# Designing a minibinder against a catechol 2,3-dioxygenase-like lactoylglutathione lyase family enzyme from Bacteroidota

Target sequence: MQLNHINLVVTDVPAAIRLFEHHLGFTCIDNRRDVIAVLTGSNNFVVVLWSSALNKTDHVAYPENFHIGFYQDNKESVLALYEKLKSDQLTFDSEPRKMRNTFGFYFRFDSLLIEISVLPQSPLPD

Starting minibinder: GESADERVRELLRQIEESTDIEEQIDILFDLLLILILNISDDSAEFLSEIEKYIDRVGEQGGGIGFQIMFNEMFNYAQRLARRHERRRRRR

All structures and binding effects described here are computed predictions, not experimental observations.

## Round 1. I64M and F70M

With I64M and F70M in helix 4, the binder ranks about the same as the starting design, which remains the template for further edits. I64 only grazes target I29, and methionine similarly brushes I29 and T40. Position 70 makes no lasting contact with either side chain. These hydrophobic exchanges probably matter little because neither position is much engaged.

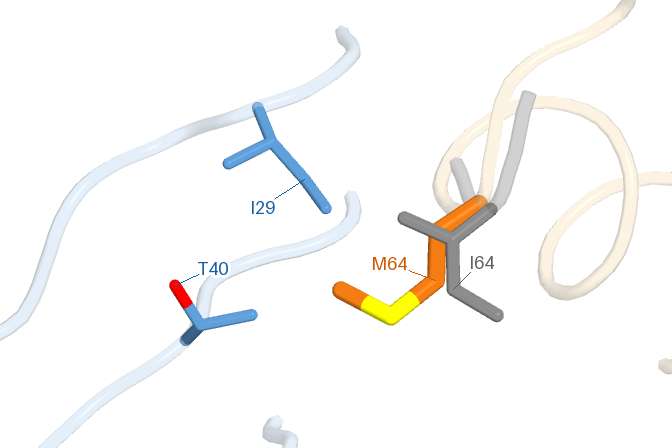
I64M beside target I29 and T40, with the old side chain gray, the new one orange and target residues blue. Here and below, any dashes link polar atoms that lie close in one sampled model; some don't hold up in repeat predictions, and the text doesn't count them.

## Round 2. E72D and Y76F

The helix 4 edits E72D and Y76F rank worse. The shorter aspartate gives up glutamate's contact with target V48 and hydrogen-bonds to target N7. Phenylalanine still rests on target W50 but lacks the hydroxyl for tyrosine's hydrogen bond to target N55. Either loss could contribute.

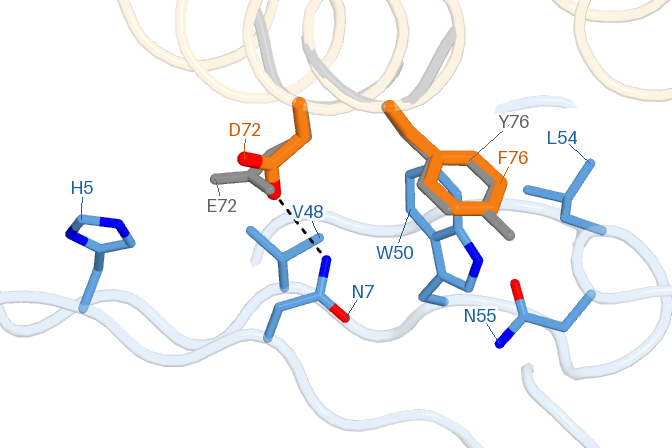
E72D and Y76F with target N7, V48, W50 and N55.

## Round 3. G65L and M69I

Combining G65L with M69I in helix 4 also ranks worse. Leucine presses against target I29, where glycine was only loosely associated, and isoleucine retains methionine's contacts with target D30, R32, I36 and V38. Elsewhere, binder D26 loses its salt bridge to target R32, and binder I68 leaves target V46. Leucine may be too bulky for so close an approach.

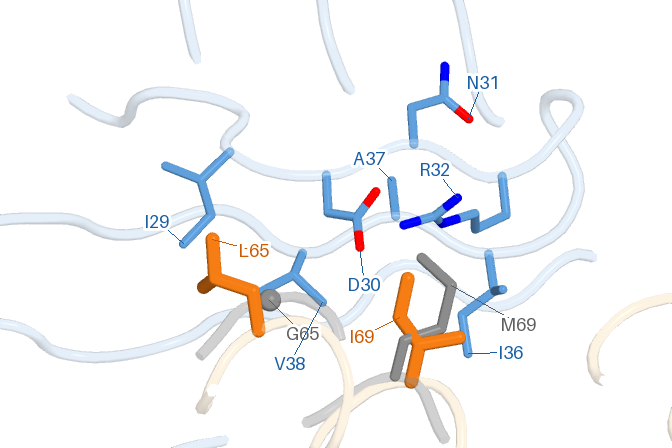
G65L and M69I near target I29, D30, R32, I36 and V38.

## Round 4. L37Y and Y76P

L37Y in helix 2, together with Y76P in helix 4, ranks worse. L37 lies against target K56 and forms a backbone hydrogen bond with it, whereas tyrosine turns to target L54, touching it and bonding to its backbone. Proline abandons Y76's contacts with target W50 and N55 and, lacking an amide hydrogen, may also disturb the helix.

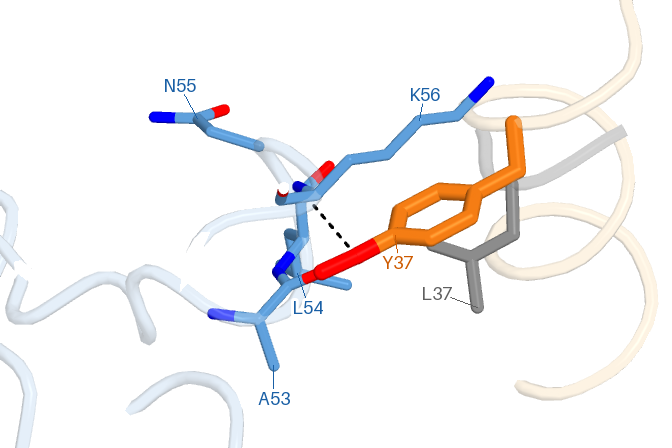
L37Y beside target A53, L54, N55 and K56.

## Round 5. G65A, M69I and H84Y

With G65A, M69I and H84Y, all in helix 4, the design ranks better and becomes the template. Alanine settles against target I29 and D30, I69 keeps methionine's partners, and position 84 stays off the interface. Binder E72 gains contact with target W50, although the bridge from binder D26 to target R32 disappears.

M69I also appears in round 3, so the difference lies in alanine replacing leucine, in H84Y, or in both. A small, helix-favoring methyl group plausibly fills the gap at 65 without crowding it.

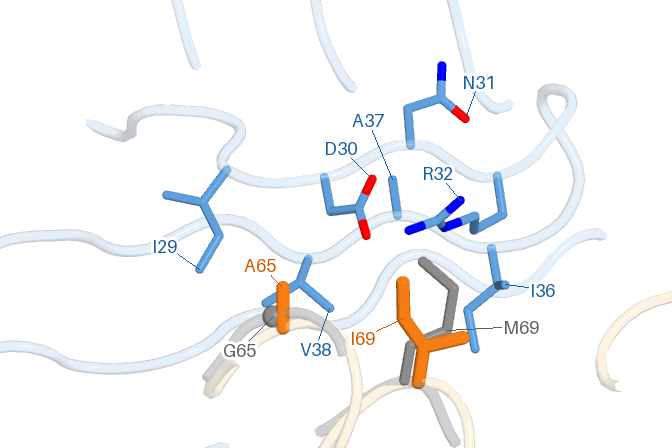
G65A and M69I near target I29, D30, R32, I36 and V38.

## Round 6. D30E and I68A

D30E in helix 2 and I68A in helix 4 together rank worse than the new template. Glutamate preserves the salt bridge to target R33. Alanine still touches target V38 but cannot reach V46 as isoleucine does, making lost hydrophobic contact the likelier cause.

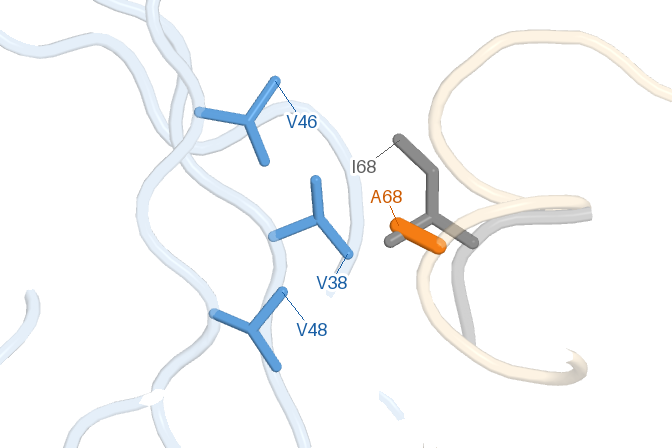
I68A facing target V38, V46 and V48.

## Round 7. F29W and M73N

The design carrying F29W in helix 2 and M73N in helix 4 ranks worse. F29 lies across target R32, R33 and V35, while the larger tryptophan meets R32 and I36. Asparagine trades methionine's nonpolar contact with target I36 for a hydrogen bond to W50. The binder shifts, loosening its hold on target I29, V38 and K56, which suggests that the new side chains fit the original orientation poorly.

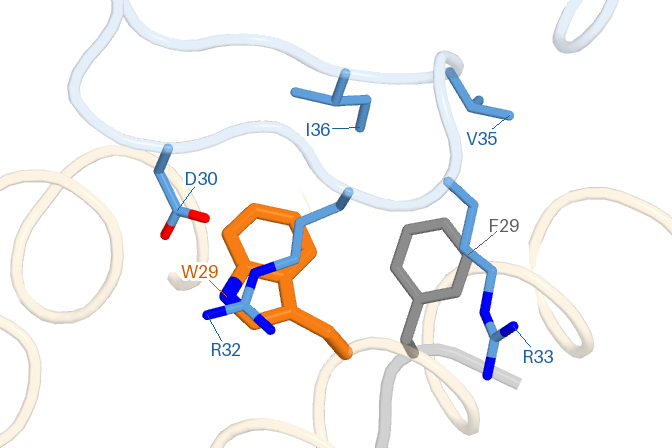
F29W among target R32, R33, V35 and I36.

## Round 8. E22D and I68A

Pairing E22D in helix 2 with I68A ranks worse. Aspartate loses glutamate's marginal contact with target R32. As in round 6, target V46 is left uncovered and binder I69 parts from R32, while binder D26 regains its bridge. The repeated pattern strengthens the inference that alanine is too small at 68.

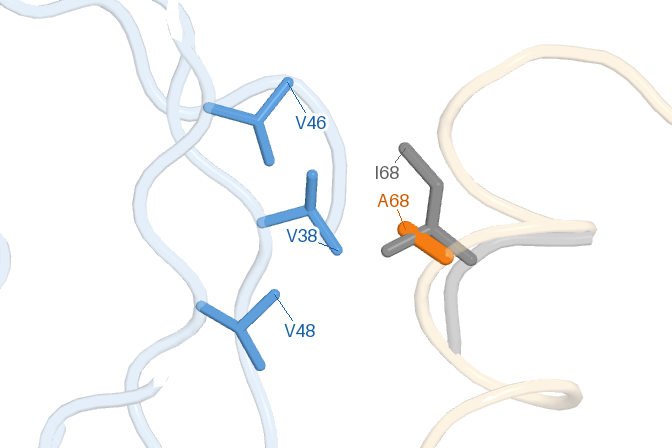
I68A with target V38, V46 and V48.

## Round 9. I69H and E72L

I69H and E72L in helix 4 rank far worse. Histidine keeps isoleucine's partners, adds target A37 and hydrogen-bonds to target D30. Leucine retains target V48 but drops the hydrogen bond to N7 and the contact with W50 that E72 makes in this template. Burying a polar ring against target I36 and V38 may be costly, though the contacts alone do not explain so large a decline.

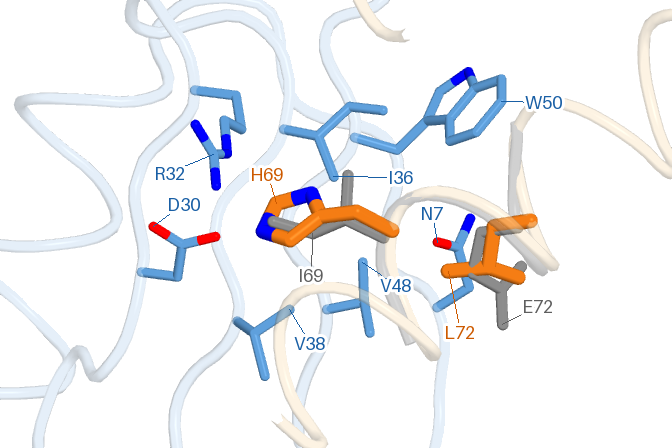
I69H and E72L with target N7, D30, I36, V38, V48 and W50.

## Round 10. L33M and M73Y

With L33M in helix 2 and M73Y in helix 4, the binder ranks far worse, and its placement cannot be predicted reliably. In the template, L33 skims target L54 and M73 rests on target I36. A rigid ring may not fit where flexible methionine does, but no dependable contacts are available to test this.

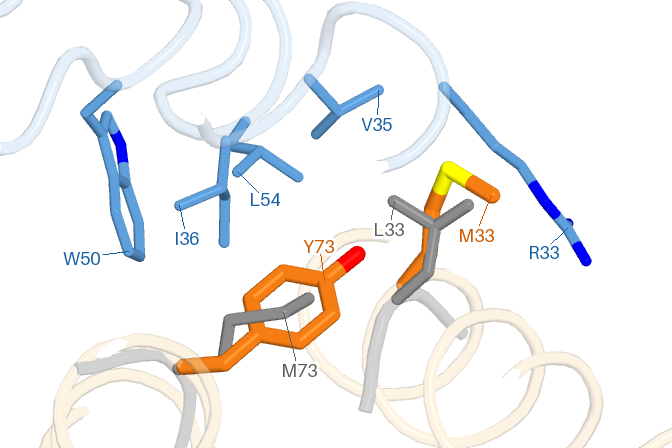
L33M and M73Y near target V35, I36, W50 and L54.

## Round 11. F29E and I69T

The combination of F29E in helix 2 and I69T in helix 4 ranks worse. Glutamate forms salt bridges with target R32 and R33 but loses phenylalanine's contact with V35. Threonine hydrogen-bonds to target D30 while releasing R32, I36 and V38. The added polar interactions apparently fail to repay the lost nonpolar coverage.

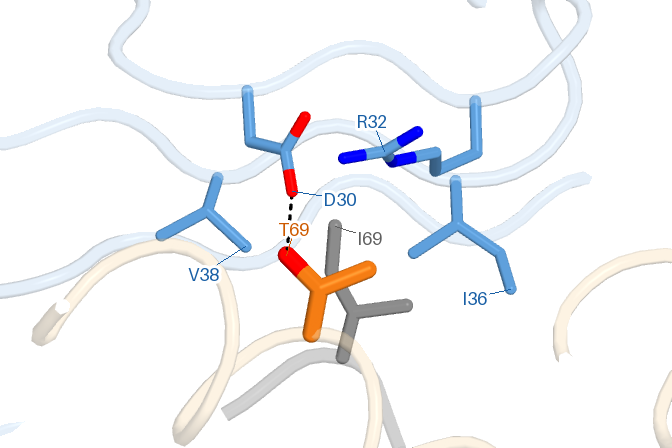
I69T beside target D30, R32, I36 and V38.

## Round 12. F29D and D30P

F29D and D30P, adjacent in helix 2, rank far worse and leave the binding orientation uncertain. They remove both the ring that covers target R32, R33 and V35 and the carboxylate that pairs with R33. Proline may additionally distort the helix.

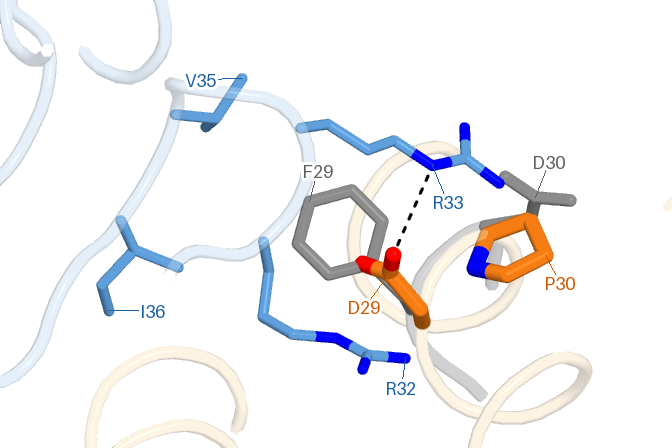
F29D and D30P near target R32, R33, V35 and I36.

## Round 13. E72L and Q78R

The helix 4 pair E72L and Q78R ranks better and is carried forward as the template. Leucine again keeps target V48 while giving up N7 and W50, and position 78 has no persistent target contact before or after. Binder D26 recovers its bridge to target R32 as binder I69 leaves that residue.

Leucine may suit the valine surface by avoiding a partly buried charge, although Q78R could contribute indirectly. The result also points to I69H as the main liability in round 9.

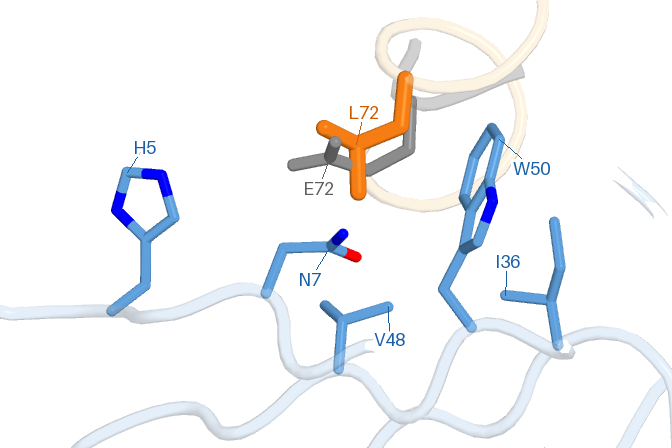
E72L with target N7, V48 and W50.

## Round 14. F29R, D30E and I68V

Introducing F29R and D30E in helix 2 with I68V in helix 4 ranks far worse, yielding no trustworthy complex. Arginine replaces the ring beside target R32 and R33 and may be repelled by them. The other edits lengthen the acid that pairs with R33 and shorten the side chain covering target V38 and V46, so the cause cannot be isolated.

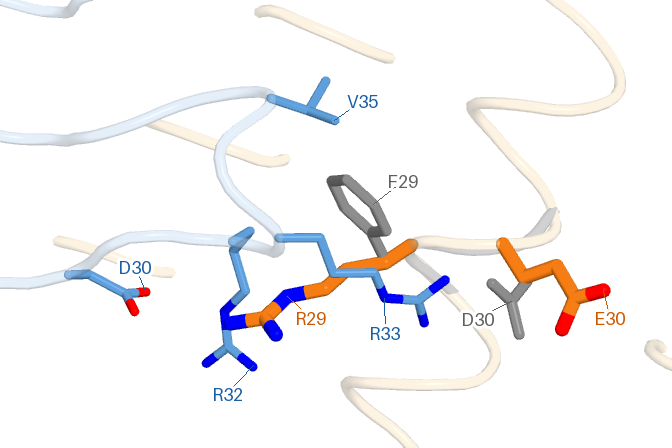
F29R and D30E, laid onto the earlier design's pose, near target R32, R33 and V35.

## Round 15. I25Q, A65V and I68V

I25Q in helix 2, with A65V and I68V in helix 4, ranks worse. Glutamine turns a faint contact with target R32 into a hydrogen bond, and V65 adds target V38 to alanine's partners. V68, however, loses target V46 and only brushes V38 and V48. Shortening position 68 again seems costly, and valine's weak helix preference may add to the penalty.

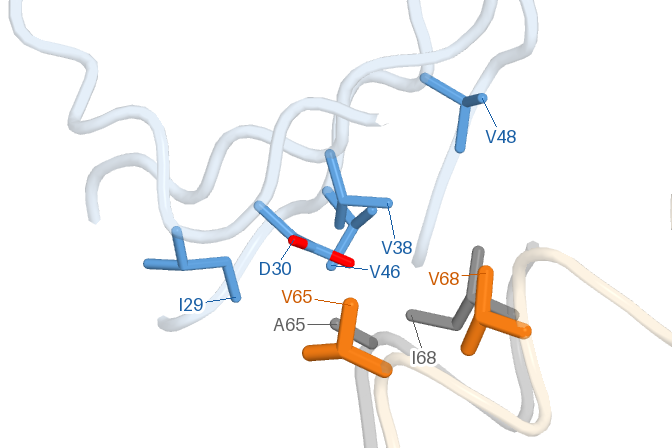
A65V and I68V facing target I29, D30, V38, V46 and V48.

## Round 16. I69A and M73F

With I69A and M73F in helix 4, the design ranks far worse. Alanine loses target D30 and scarcely reaches I36 and V38. Phenylalanine keeps target I36 and adds L54, but binder L37 loses its backbone hydrogen bond to target K56. A cavity at 69, crowding at 73, or both could be responsible.

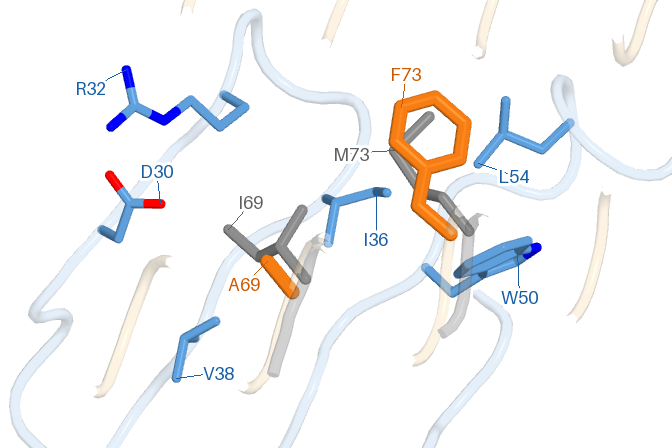
I69A and M73F with target D30, I36, V38 and L54.

## Round 17. L37K and L72Q

L37K in helix 2 plus L72Q in helix 4 ranks worse. Lysine leaves target K56, perhaps through charge repulsion, and hydrogen-bonds to the backbone of target A53. Glutamine keeps target V48 and adds W50, but returns a polar group to that hydrophobic surface. The bridge between binder D26 and target R32 is also lost.

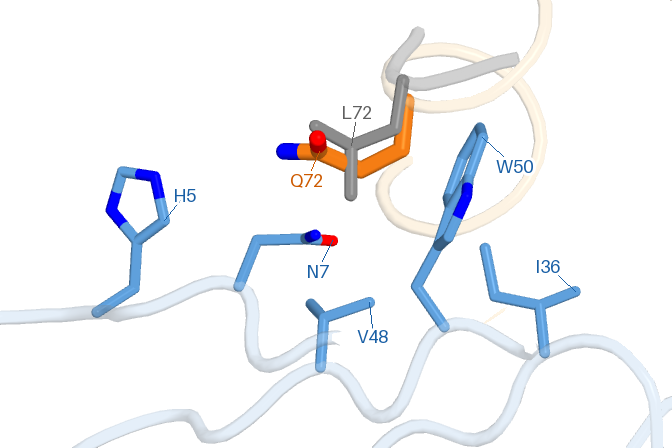
L72Q beside target N7, V48 and W50.

## Round 18. L33Y and R87E

L33Y in helix 2 and R87E in helix 4 rank better, giving a new template. Where leucine only skims target L54, tyrosine lies against both V35 and L54. Position 87 remains outside the interface. The ring's broader coverage is the more direct explanation, although an effect of the charge reversal cannot be excluded.

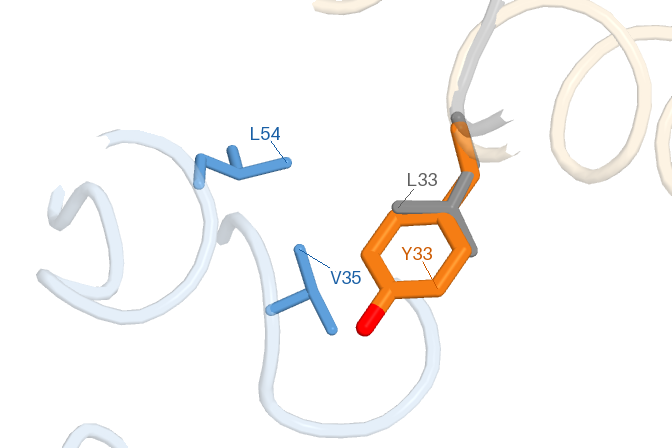
L33Y with target V35 and L54.

## Round 19. F29E and I68F

The design with F29E in helix 2 and I68F in helix 4 ranks far worse, and no reliable binding mode emerges. The edits replace the ring over target R32, R33 and V35 and the isoleucine against V38 and V46. Since F29E retains a defined interface in round 11, phenylalanine may be too bulky at 68, though the designs differ elsewhere too.

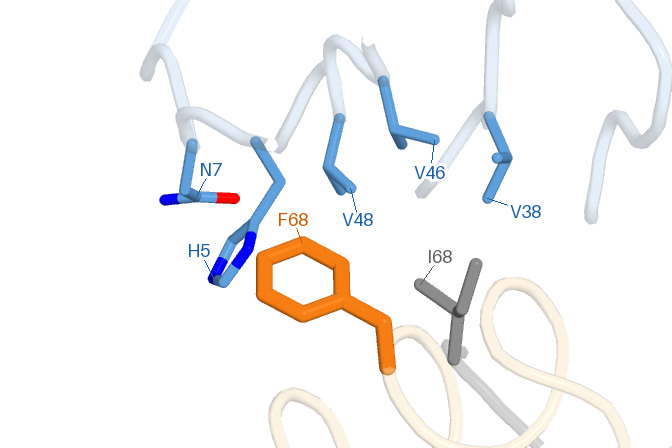
I68F near target V38, V46 and V48.

## The resulting design

The best design is the template from round 18, which carries L33Y, G65A, M69I, E72L, Q78R, H84Y and R87E. It ranks far better than the start, and its interface is predicted with confidence.

Final sequence: GESADERVRELLRQIEESTDIEEQIDILFDLLYILILNISDDSAEFLSEIEKYIDRVGEQGGGIAFQIIFNLMFNYARRLARRYERERRRR

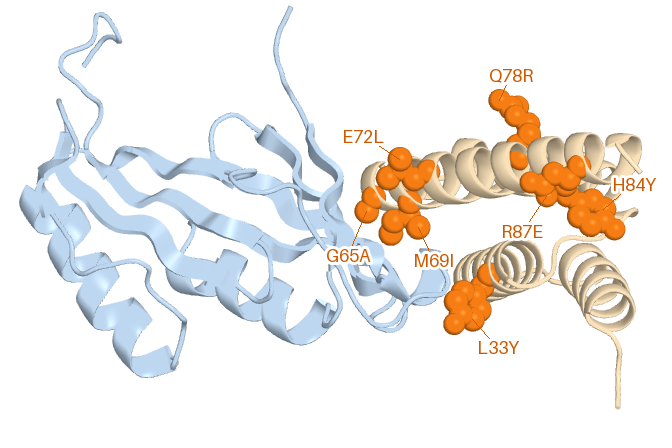
The final complex, with the target pale blue, the binder pale orange and side chains that differ from the start as orange spheres.

## What the predictions favor

On helix 4, the predictions favor closely fitted hydrophobic side chains over the target's strands. Small A65 meets target I29 and D30, I68 covers target V38 and V46, and I69 spans target D30, R32, I36 and V38. L72 sits on target V48, M73 on target I36 and W50, and Y76 on W50.

On helix 2, they favor aromatic rings flanked by acids and aliphatic residues. F29 covers target R32, R33 and V35, and Y33 joins V35 to L54. Binder D26 and D30 pair with target R32 and R33, while binder I36 and L37 hold target L54 and K56, respectively.

Because the edits come in combinations, individual preferences remain inferences. They argue against charge at binder position 29, larger residues at 65, shortened side chains at 68 or 69, rings at 68, 69 or 73, and proline within either helix. Designs that exchange hydrophobic coverage for an extra hydrogen bond or salt bridge repeatedly rank worse.